User: What surface does this nanobody cover on its target, a bacterial DUF503 domain-containing protein?

Target: MMVAVCQIELYIPGCTSLKEKRFALKSVKTRIRNKFNVSVSEIDKNDKWQRATLGIAFICNDRKIIDSAFTQILTLIEGDVRLEVIDHIVDIY

Starting nanobody: QLQLVESGGGLVQAGGSMRLSCAASRNIADYLVGWHRQAPGKQRELVAKIRGEKTAYADSVKGRFTISRDNTKNTVYLQMNSLKVEDTAVYYCAATDYRTTYDYWGQGTQVTVSS

Here is the predicted structure of the unmutated complex.
């Protein structure tokens, strides 16, 4: 049994308010939860308007499935014009 | 220090096409460049962005707008096809070195779509 975790650092171009940030993040978190059986939450520096860190976790016993899921999640995020992926880190426990 | 100048705006009939240009005073190949628009009384919205070869679009413009760039001219373009009255707005170009998160903005160019 492995616990897969991905931390994704996001930039939100042109964001000028916390309300705007929260709306964009809520939208993308909902879409991730609807398509993937994962836990997703904002995990760092919630008061910075143009930056956010998302944490994603799930249990899996196949490294190839883990890699495919995170690739698909990153592609979903990158398809949202409001969000720019700066970096991501995968940890498997 | 980076200056951005938008051009190409004007009046166009609904269903028409228009291309906007964002000329940069220096190389912007490593920047995230976006086109934002603001209609009167509305919040500014990002409609298209480009970084490297990756592009993304707002749902309201997908299939109608295309963002592109020519790094030899330090210029980013927005091709707008099948224009609608609701596309009427001031269009702004913005460039960000996302690693430093410093934003550079142009002055904007007016696009007016008449029915």
């Amino acid at each position: 049994m492995m616990v897969a975790v991905c931390q994704i650092e996001l930039y939100i171009p042109g964001c000028t308010s916390l309300k705007e940030k929260r709306f964009a993040l809520k939208s993308v978190k909902t879409r991730i939860r609807n398509k993937f059986n994962v836990s997703v939450s904002e995990i760092d520096k919630n008061d910075k308007w143009q930056r956010a860190t998302l944490g994603i976790a799930f249990i899996c016993n196949d490294r190839k499935i883990i890699d495919s899921a995170f690739t698909q999640i990153l592609t979903l995020i990158e398809g949202d014009v409001r969000l720019e992926v700066i970096d991501h880190i995968v940890d498997i426990y | 220090q980076l200056q951005l100048v938008e051009s190409g705006g004007g009046l166009v009939q609904a269903g028409g096409s228009m291309r906007l240009s964002c000329a940069a005073s220096r190389n912007i190949a490593d920047y995230l460049v976006g086109w934002h628009r603001q209609a009167p009384g509305k919040q500014r919205e990002l409609v298209a962005k480009i970084r490297g070869e990756k592009t993304a679009y707002a749902d309201s413009v997908k299939g109608r707008f295309t963002i592109s760039r020519d790094n030899t001219k330090n210029t980013v373009y927005l091709q707008m096809n099948s224009l609608k009255v609701e596309d009427t707005a001031v269009y702004y170009c913005a460039a960000t070195d996302y690693r430093t998160t410093y934003d550079y903005w142009g002055q904007g160019t007016q696009v007016t779509v008449s029915s």

Expert: It covers strand residues including the target's Tyr11, Arg51, Glu84 and Ile86, loops around Pro13, Gln50 and Val81, and Glu78 in a helix. Numbering is sequential along each chain, with no antibody scheme. All structures and outcomes here are computed rather than measured.

User: Is mutating the nanobody's arginine 51 to tyrosine likely to harm binding?

Expert: Yes, it is predicted to be harmful. In CDR2, the binder's Arg51 forms a salt bridge with target Glu84 and a hydrogen bond to the backbone of Val85. Tyrosine, lacking the charge, only grazes Glu84. The starting design remains the current lead.

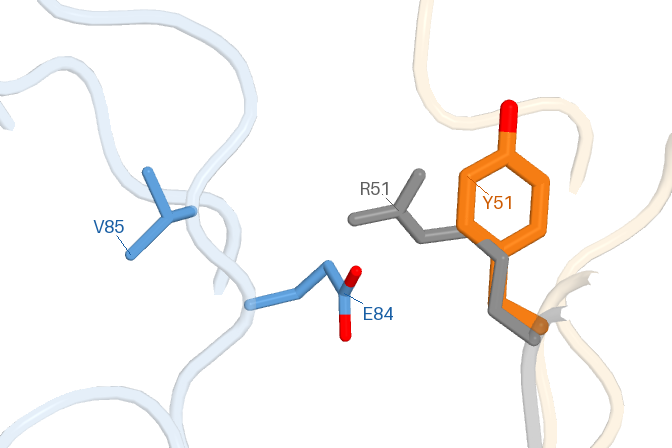
Arginine 51 to tyrosine near target Glu84 and Val85, with the old side chain gray, the new one orange and target residues blue. Here and below, any dashes link polar atoms that lie close in one sampled model; the text counts only contacts that most of the models share.

User: Characterise the effect of aspartate 103 to serine.

Expert: Neutral: predicted binding is about the same, and the lead stays. This CDR3 aspartate hydrogen-bonds to target Tyr11 and Gln50. Serine keeps the Tyr11 bond, which may be enough here.

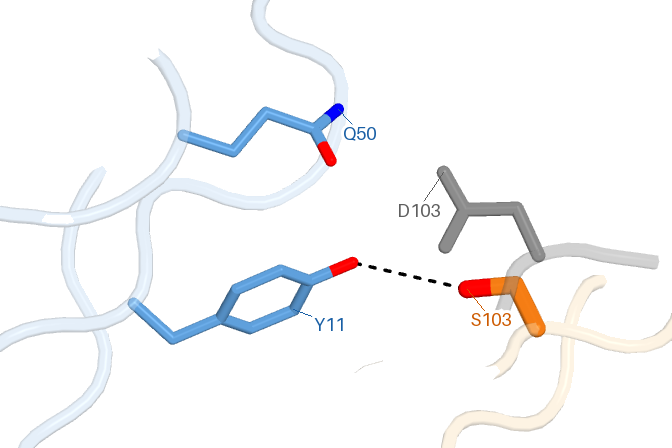
Aspartate 103 to serine beside target Tyr11 and Gln50.

User: Is the tyrosine 98 to arginine mutant worse than the current lead?

Expert: Yes, it is modelled as worse. Tyr98 in CDR3 rests against target Ile86, whereas arginine cannot be placed reliably. A charge probably suits this hydrophobic spot poorly.

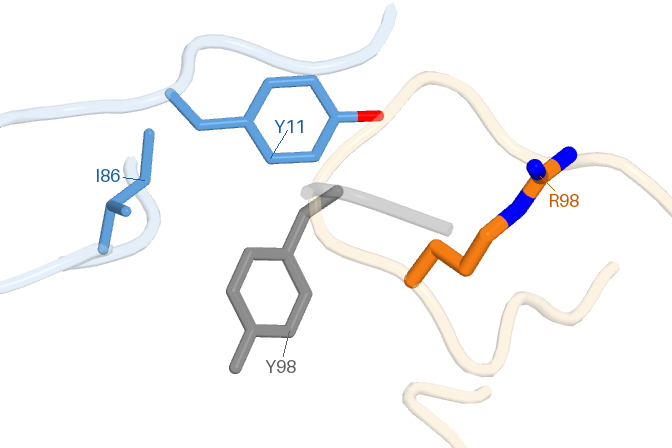
Tyrosine 98 to arginine near target Tyr11 and Ile86.

User: Is alanine 58 to serine likely to hurt?

Expert: No, it is predicted to be neutral, and it is not kept. Either residue at this CDR2 position only brushes target Val81, so little seems at stake.

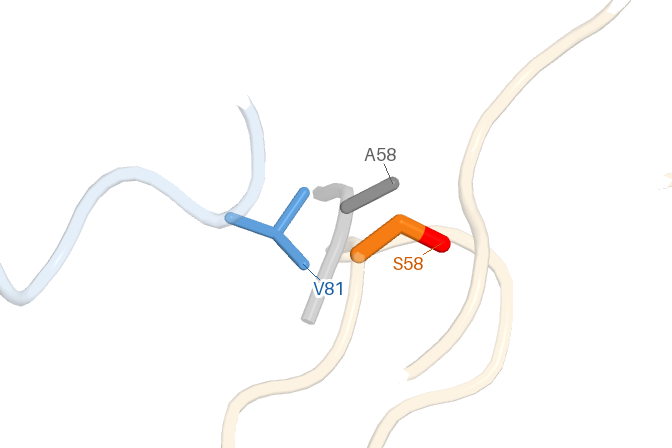
Alanine 58 to serine near target Val81.

User: What is the effect of threonine 101 to asparagine together with aspartate 103 to asparagine?

Expert: Unfavourable: computed binding suffers. In CDR3, position 101 trades packing against target Tyr11 and Arg51 for a hydrogen bond to that arginine. Asn103 still bonds to target Tyr11 but loses Gln50. Neither mutation can be blamed alone.

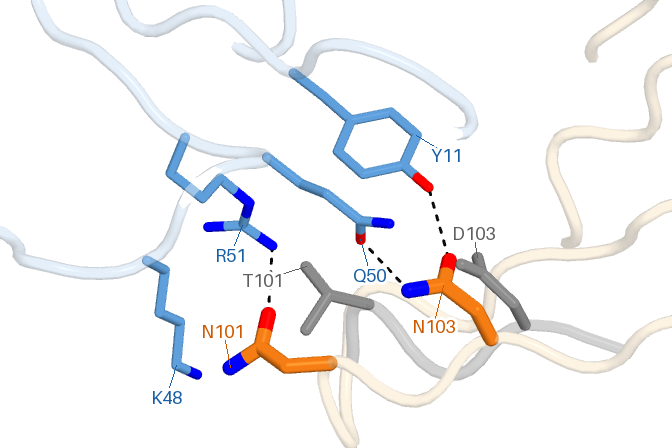
Threonine 101 to asparagine and aspartate 103 to asparagine, with target Tyr11, Lys48, Gln50 and Arg51.

User: Is the threonine 101 to aspartate mutant worse than the current lead?

Expert: No, it is predicted to be better and becomes the lead. Aspartate gives up threonine's contact with target Tyr11 but stays against target Arg51 and adds a salt bridge to it, a plausible source of the gain. The backbone of binder Tyr98 also gains a hydrogen bond to that arginine.

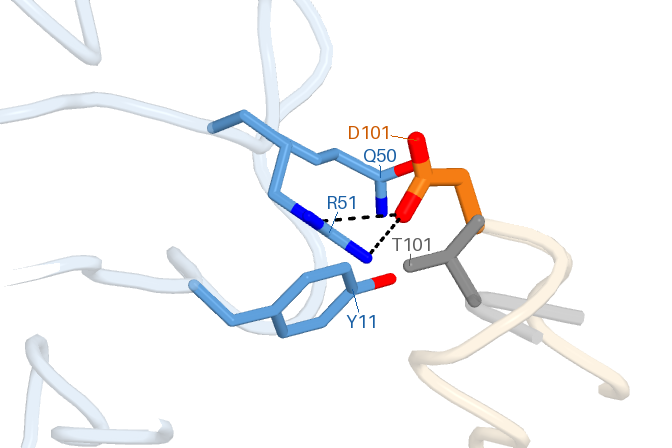
Threonine 101 to aspartate beside target Tyr11, Gln50 and Arg51.

User: Is aspartate 103 to arginine likely to be harmful?

Expert: Yes, the predicted loss is large. In the current lead, Asp103 hydrogen-bonds to target Tyr11, Gln50 and the backbone of Gly14. Arginine has no dependable placement; it is probably too bulky, and its side chain cannot accept hydrogen bonds.

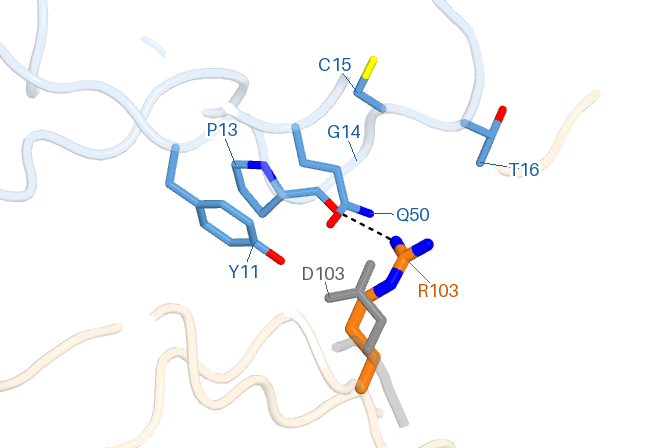
Aspartate 103 to arginine near target Tyr11, Gly14 and Gln50.

User: Characterise arginine 51 to glycine combined with tyrosine 57 to tryptophan.

Expert: Very unfavourable: modelled binding falls sharply. Glycine loses the arginine's hold on target Glu84 and Val85, while position 57, also in CDR2, skims target Val81 either way. The contacts point to the missing arginine, though this pair does not isolate it.

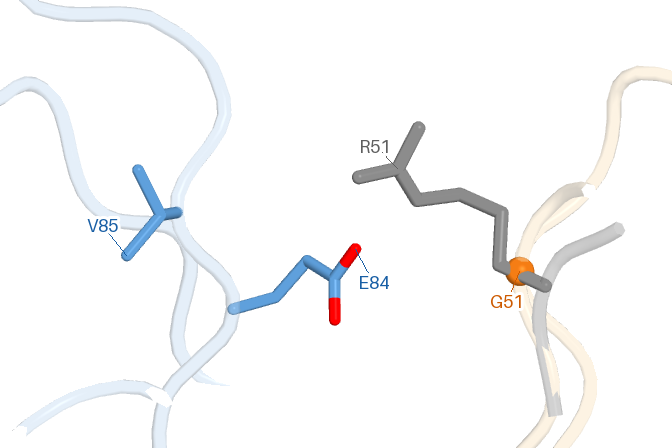
Arginine 51 to glycine near target Glu84 and Val85.

User: Is the mutant with alanine 56 to asparagine and aspartate 103 to glutamate worse than the current lead?

Expert: No, it is computed to be better, and both mutations carry forward. Asn56 in CDR2 keeps alanine's contact with target Val81 and adds a hydrogen bond to the backbone of Glu78. The longer Glu103 preserves aspartate's hydrogen bonds and also leans on target Tyr11. Either could help, even as binder Arg51 loses its packing against target Glu84.

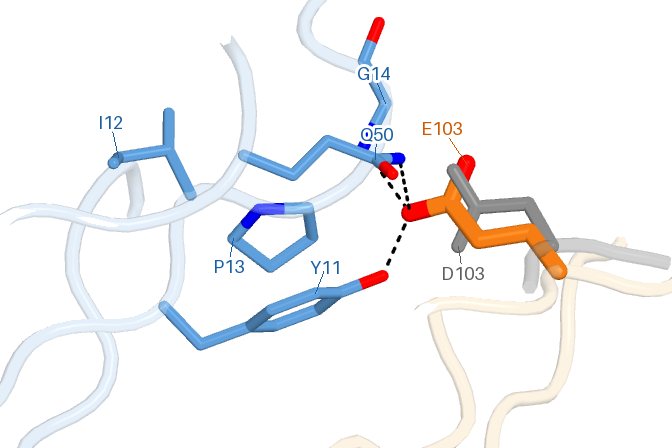
Aspartate 103 to glutamate beside target Tyr11, Gly14 and Gln50.

User: Is lysine 49 to tyrosine, with tyrosine 57 to methionine, likely to harm binding?

Expert: Yes, severe harm is predicted. Lys49 in CDR2 lies against target Val81, hydrogen-bonds to the backbones of Val81 and Leu83, and pairs with Glu84; binder Tyr57 hardly reaches the target. Neither replacement is placed with confidence. Losing lysine's charged tip is the likelier cause, but it is not tested alone.

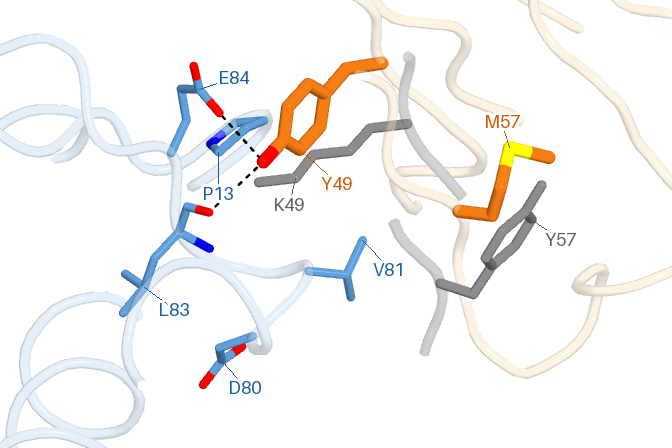
Lysine 49 to tyrosine and tyrosine 57 to methionine, with target Val81, Leu83 and Glu84.

User: How does tyrosine 98 to leucine affect binding?

Expert: Favourably: predicted binding improves, making this the lead. Like the tyrosine it replaces, leucine touches target Tyr11 and Ile86 and bonds through its backbone to target Arg51. Binder Asp101 gains packing against Tyr11 as Glu103 loses it, and binder Leu32 leaves target Pro13. These exchanges do not clearly explain the gain.

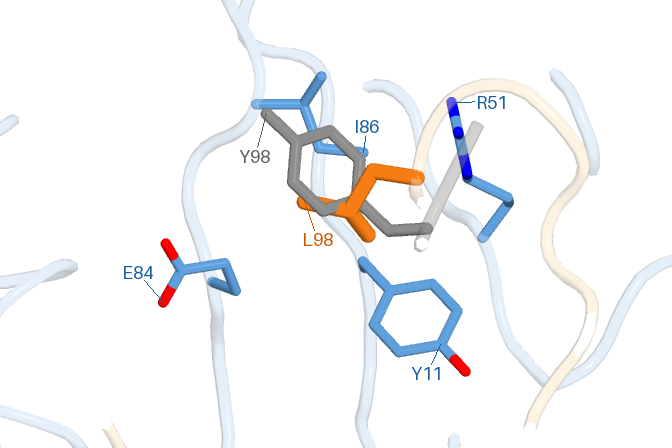
Tyrosine 98 to leucine among target Tyr11, Arg51, Glu84 and Ile86.

User: Is the asparagine 56 to alanine mutant worse than the current lead?

Expert: No, they are predicted to be comparable, and Asn56 stays. Alanine keeps the contact with target Val81 but loses the bond to Glu78. At target Tyr11, binder Glu103 regains packing and Thr96 loses a hydrogen bond. This suggests Glu103 mattered more in the earlier pair, although the background now differs.

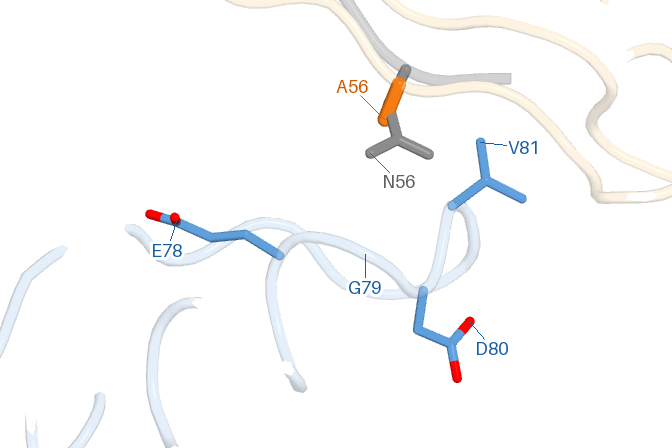
Asparagine 56 to alanine near target Glu78 and Val81.

User: Is leucine 98 to lysine likely to be harmful?

Expert: Yes, it is modelled as far worse. Lysine loses leucine's contacts with target Ile86 and Arg51 and scarcely meets Tyr11. The nanobody shifts, and its framework His36 and Arg44 lose contacts with target Pro13 and Gly14. Charge again seems ill suited to this patch.

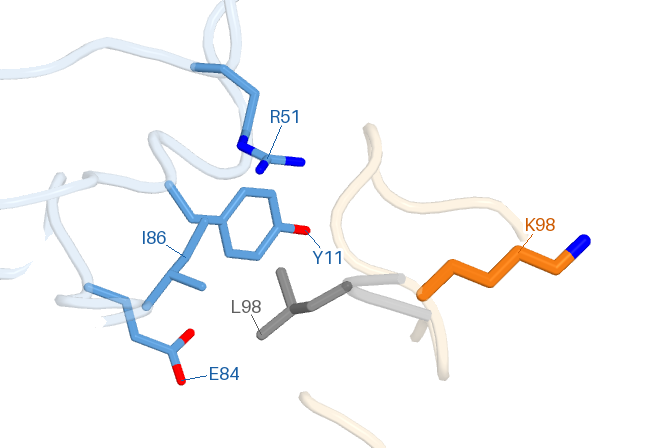
Leucine 98 to lysine among target Tyr11, Arg51, Glu84 and Ile86.

User: Characterise the effect of leucine 32 to glutamate.

Expert: Strongly unfavourable: expected binding drops greatly. Leu32 in CDR1 sits against target Tyr11 and Glu84, while glutamate's position is uncertain. It probably sacrifices hydrophobic contact and repels Glu84.

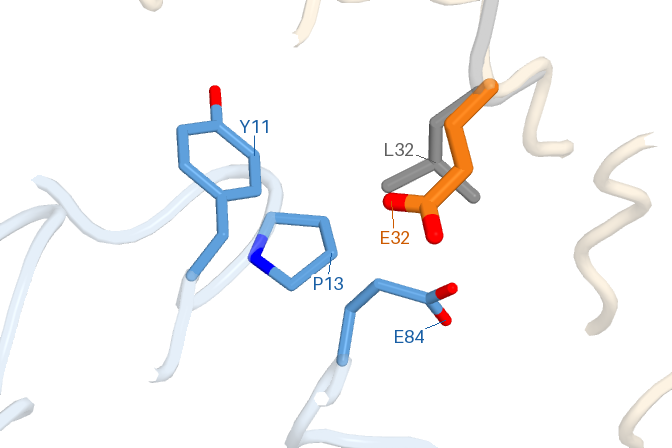
Leucine 32 to glutamate, laid onto the earlier design's pose, with target Tyr11, Pro13 and Glu84.

User: Is the lysine 54 to tyrosine mutant worse than the current lead?

Expert: Yes, it is predicted to be worse. Lys54 in CDR2, paired with target Glu78 in the starting design, forms a salt bridge with Glu84 in the lead. Tyrosine makes no lasting contact, so the lost charge probably matters. Binder Asp101 also slips off target Tyr11.

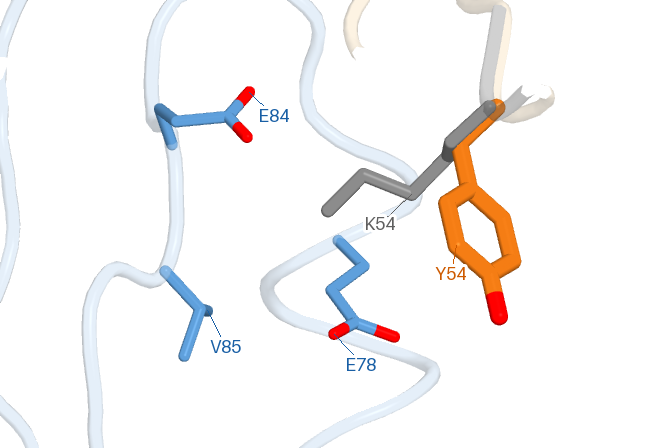
Lysine 54 to tyrosine near target Glu78, Glu84 and Val85.

User: Is leucine 98 to aspartate likely to hurt?

Expert: Yes, computed binding weakens. Aspartate keeps none of leucine's contacts with target Tyr11, Ile86 and Arg51, plausibly because it is short of hydrophobic surface. Binder Asp101 gains a salt bridge to target Lys48 but stops packing against Tyr11 and Arg51.

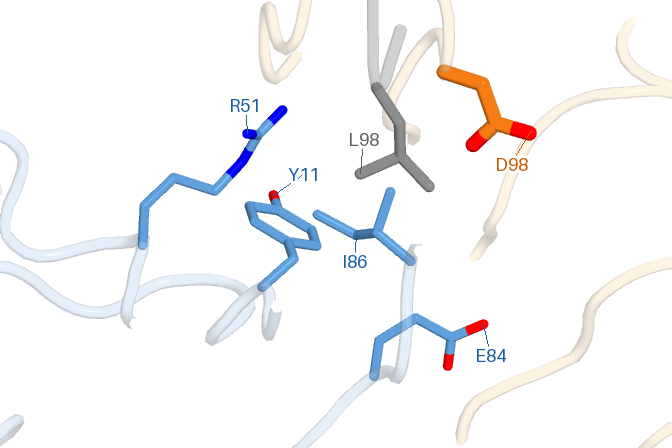
Leucine 98 to aspartate among target Tyr11, Arg51, Glu84 and Ile86.

User: Which design is best overall?

Expert: The one carrying alanine 56 to asparagine, tyrosine 98 to leucine, threonine 101 to aspartate and aspartate 103 to glutamate. It is predicted to bind far better than the start, with a confidently modelled interface.

Final nanobody: QLQLVESGGGLVQAGGSMRLSCAASRNIADYLVGWHRQAPGKQRELVAKIRGEKTNYADSVKGRFTISRDNTKNTVYLQMNSLKVEDTAVYYCAATDLRTDYEYWGQGTQVTVSS

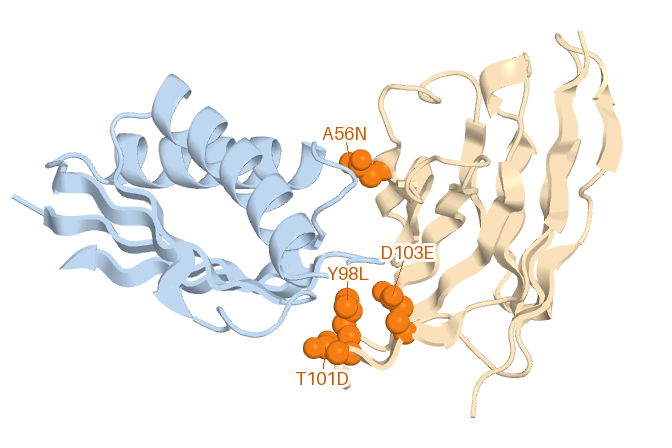
The final complex, with the target pale blue, the binder pale orange and side chains that differ from the start as orange spheres.

User: What does this target want from a binder?

Expert: The predictions favour positive CDR2 side chains around target Glu84: the binder's Lys49, Arg51 and Lys54, with Lys49 and Arg51 also bonding to the target backbone. They favour hydrophobic residues against target Tyr11, namely binder Leu32 and Leu98, the latter also reaching target Ile86. In CDR3 they also favour Asp101 opposite target Arg51, and a hydrogen-bond acceptor at 103, apparently best as glutamate, facing target Tyr11, Gly14 and Gln50.

Binder positions 56 and 58 tolerate the small changes tried. The predictions argue against either charge at 98, glutamate at 32, arginine at 103, and removing the positive charges that surround target Glu84.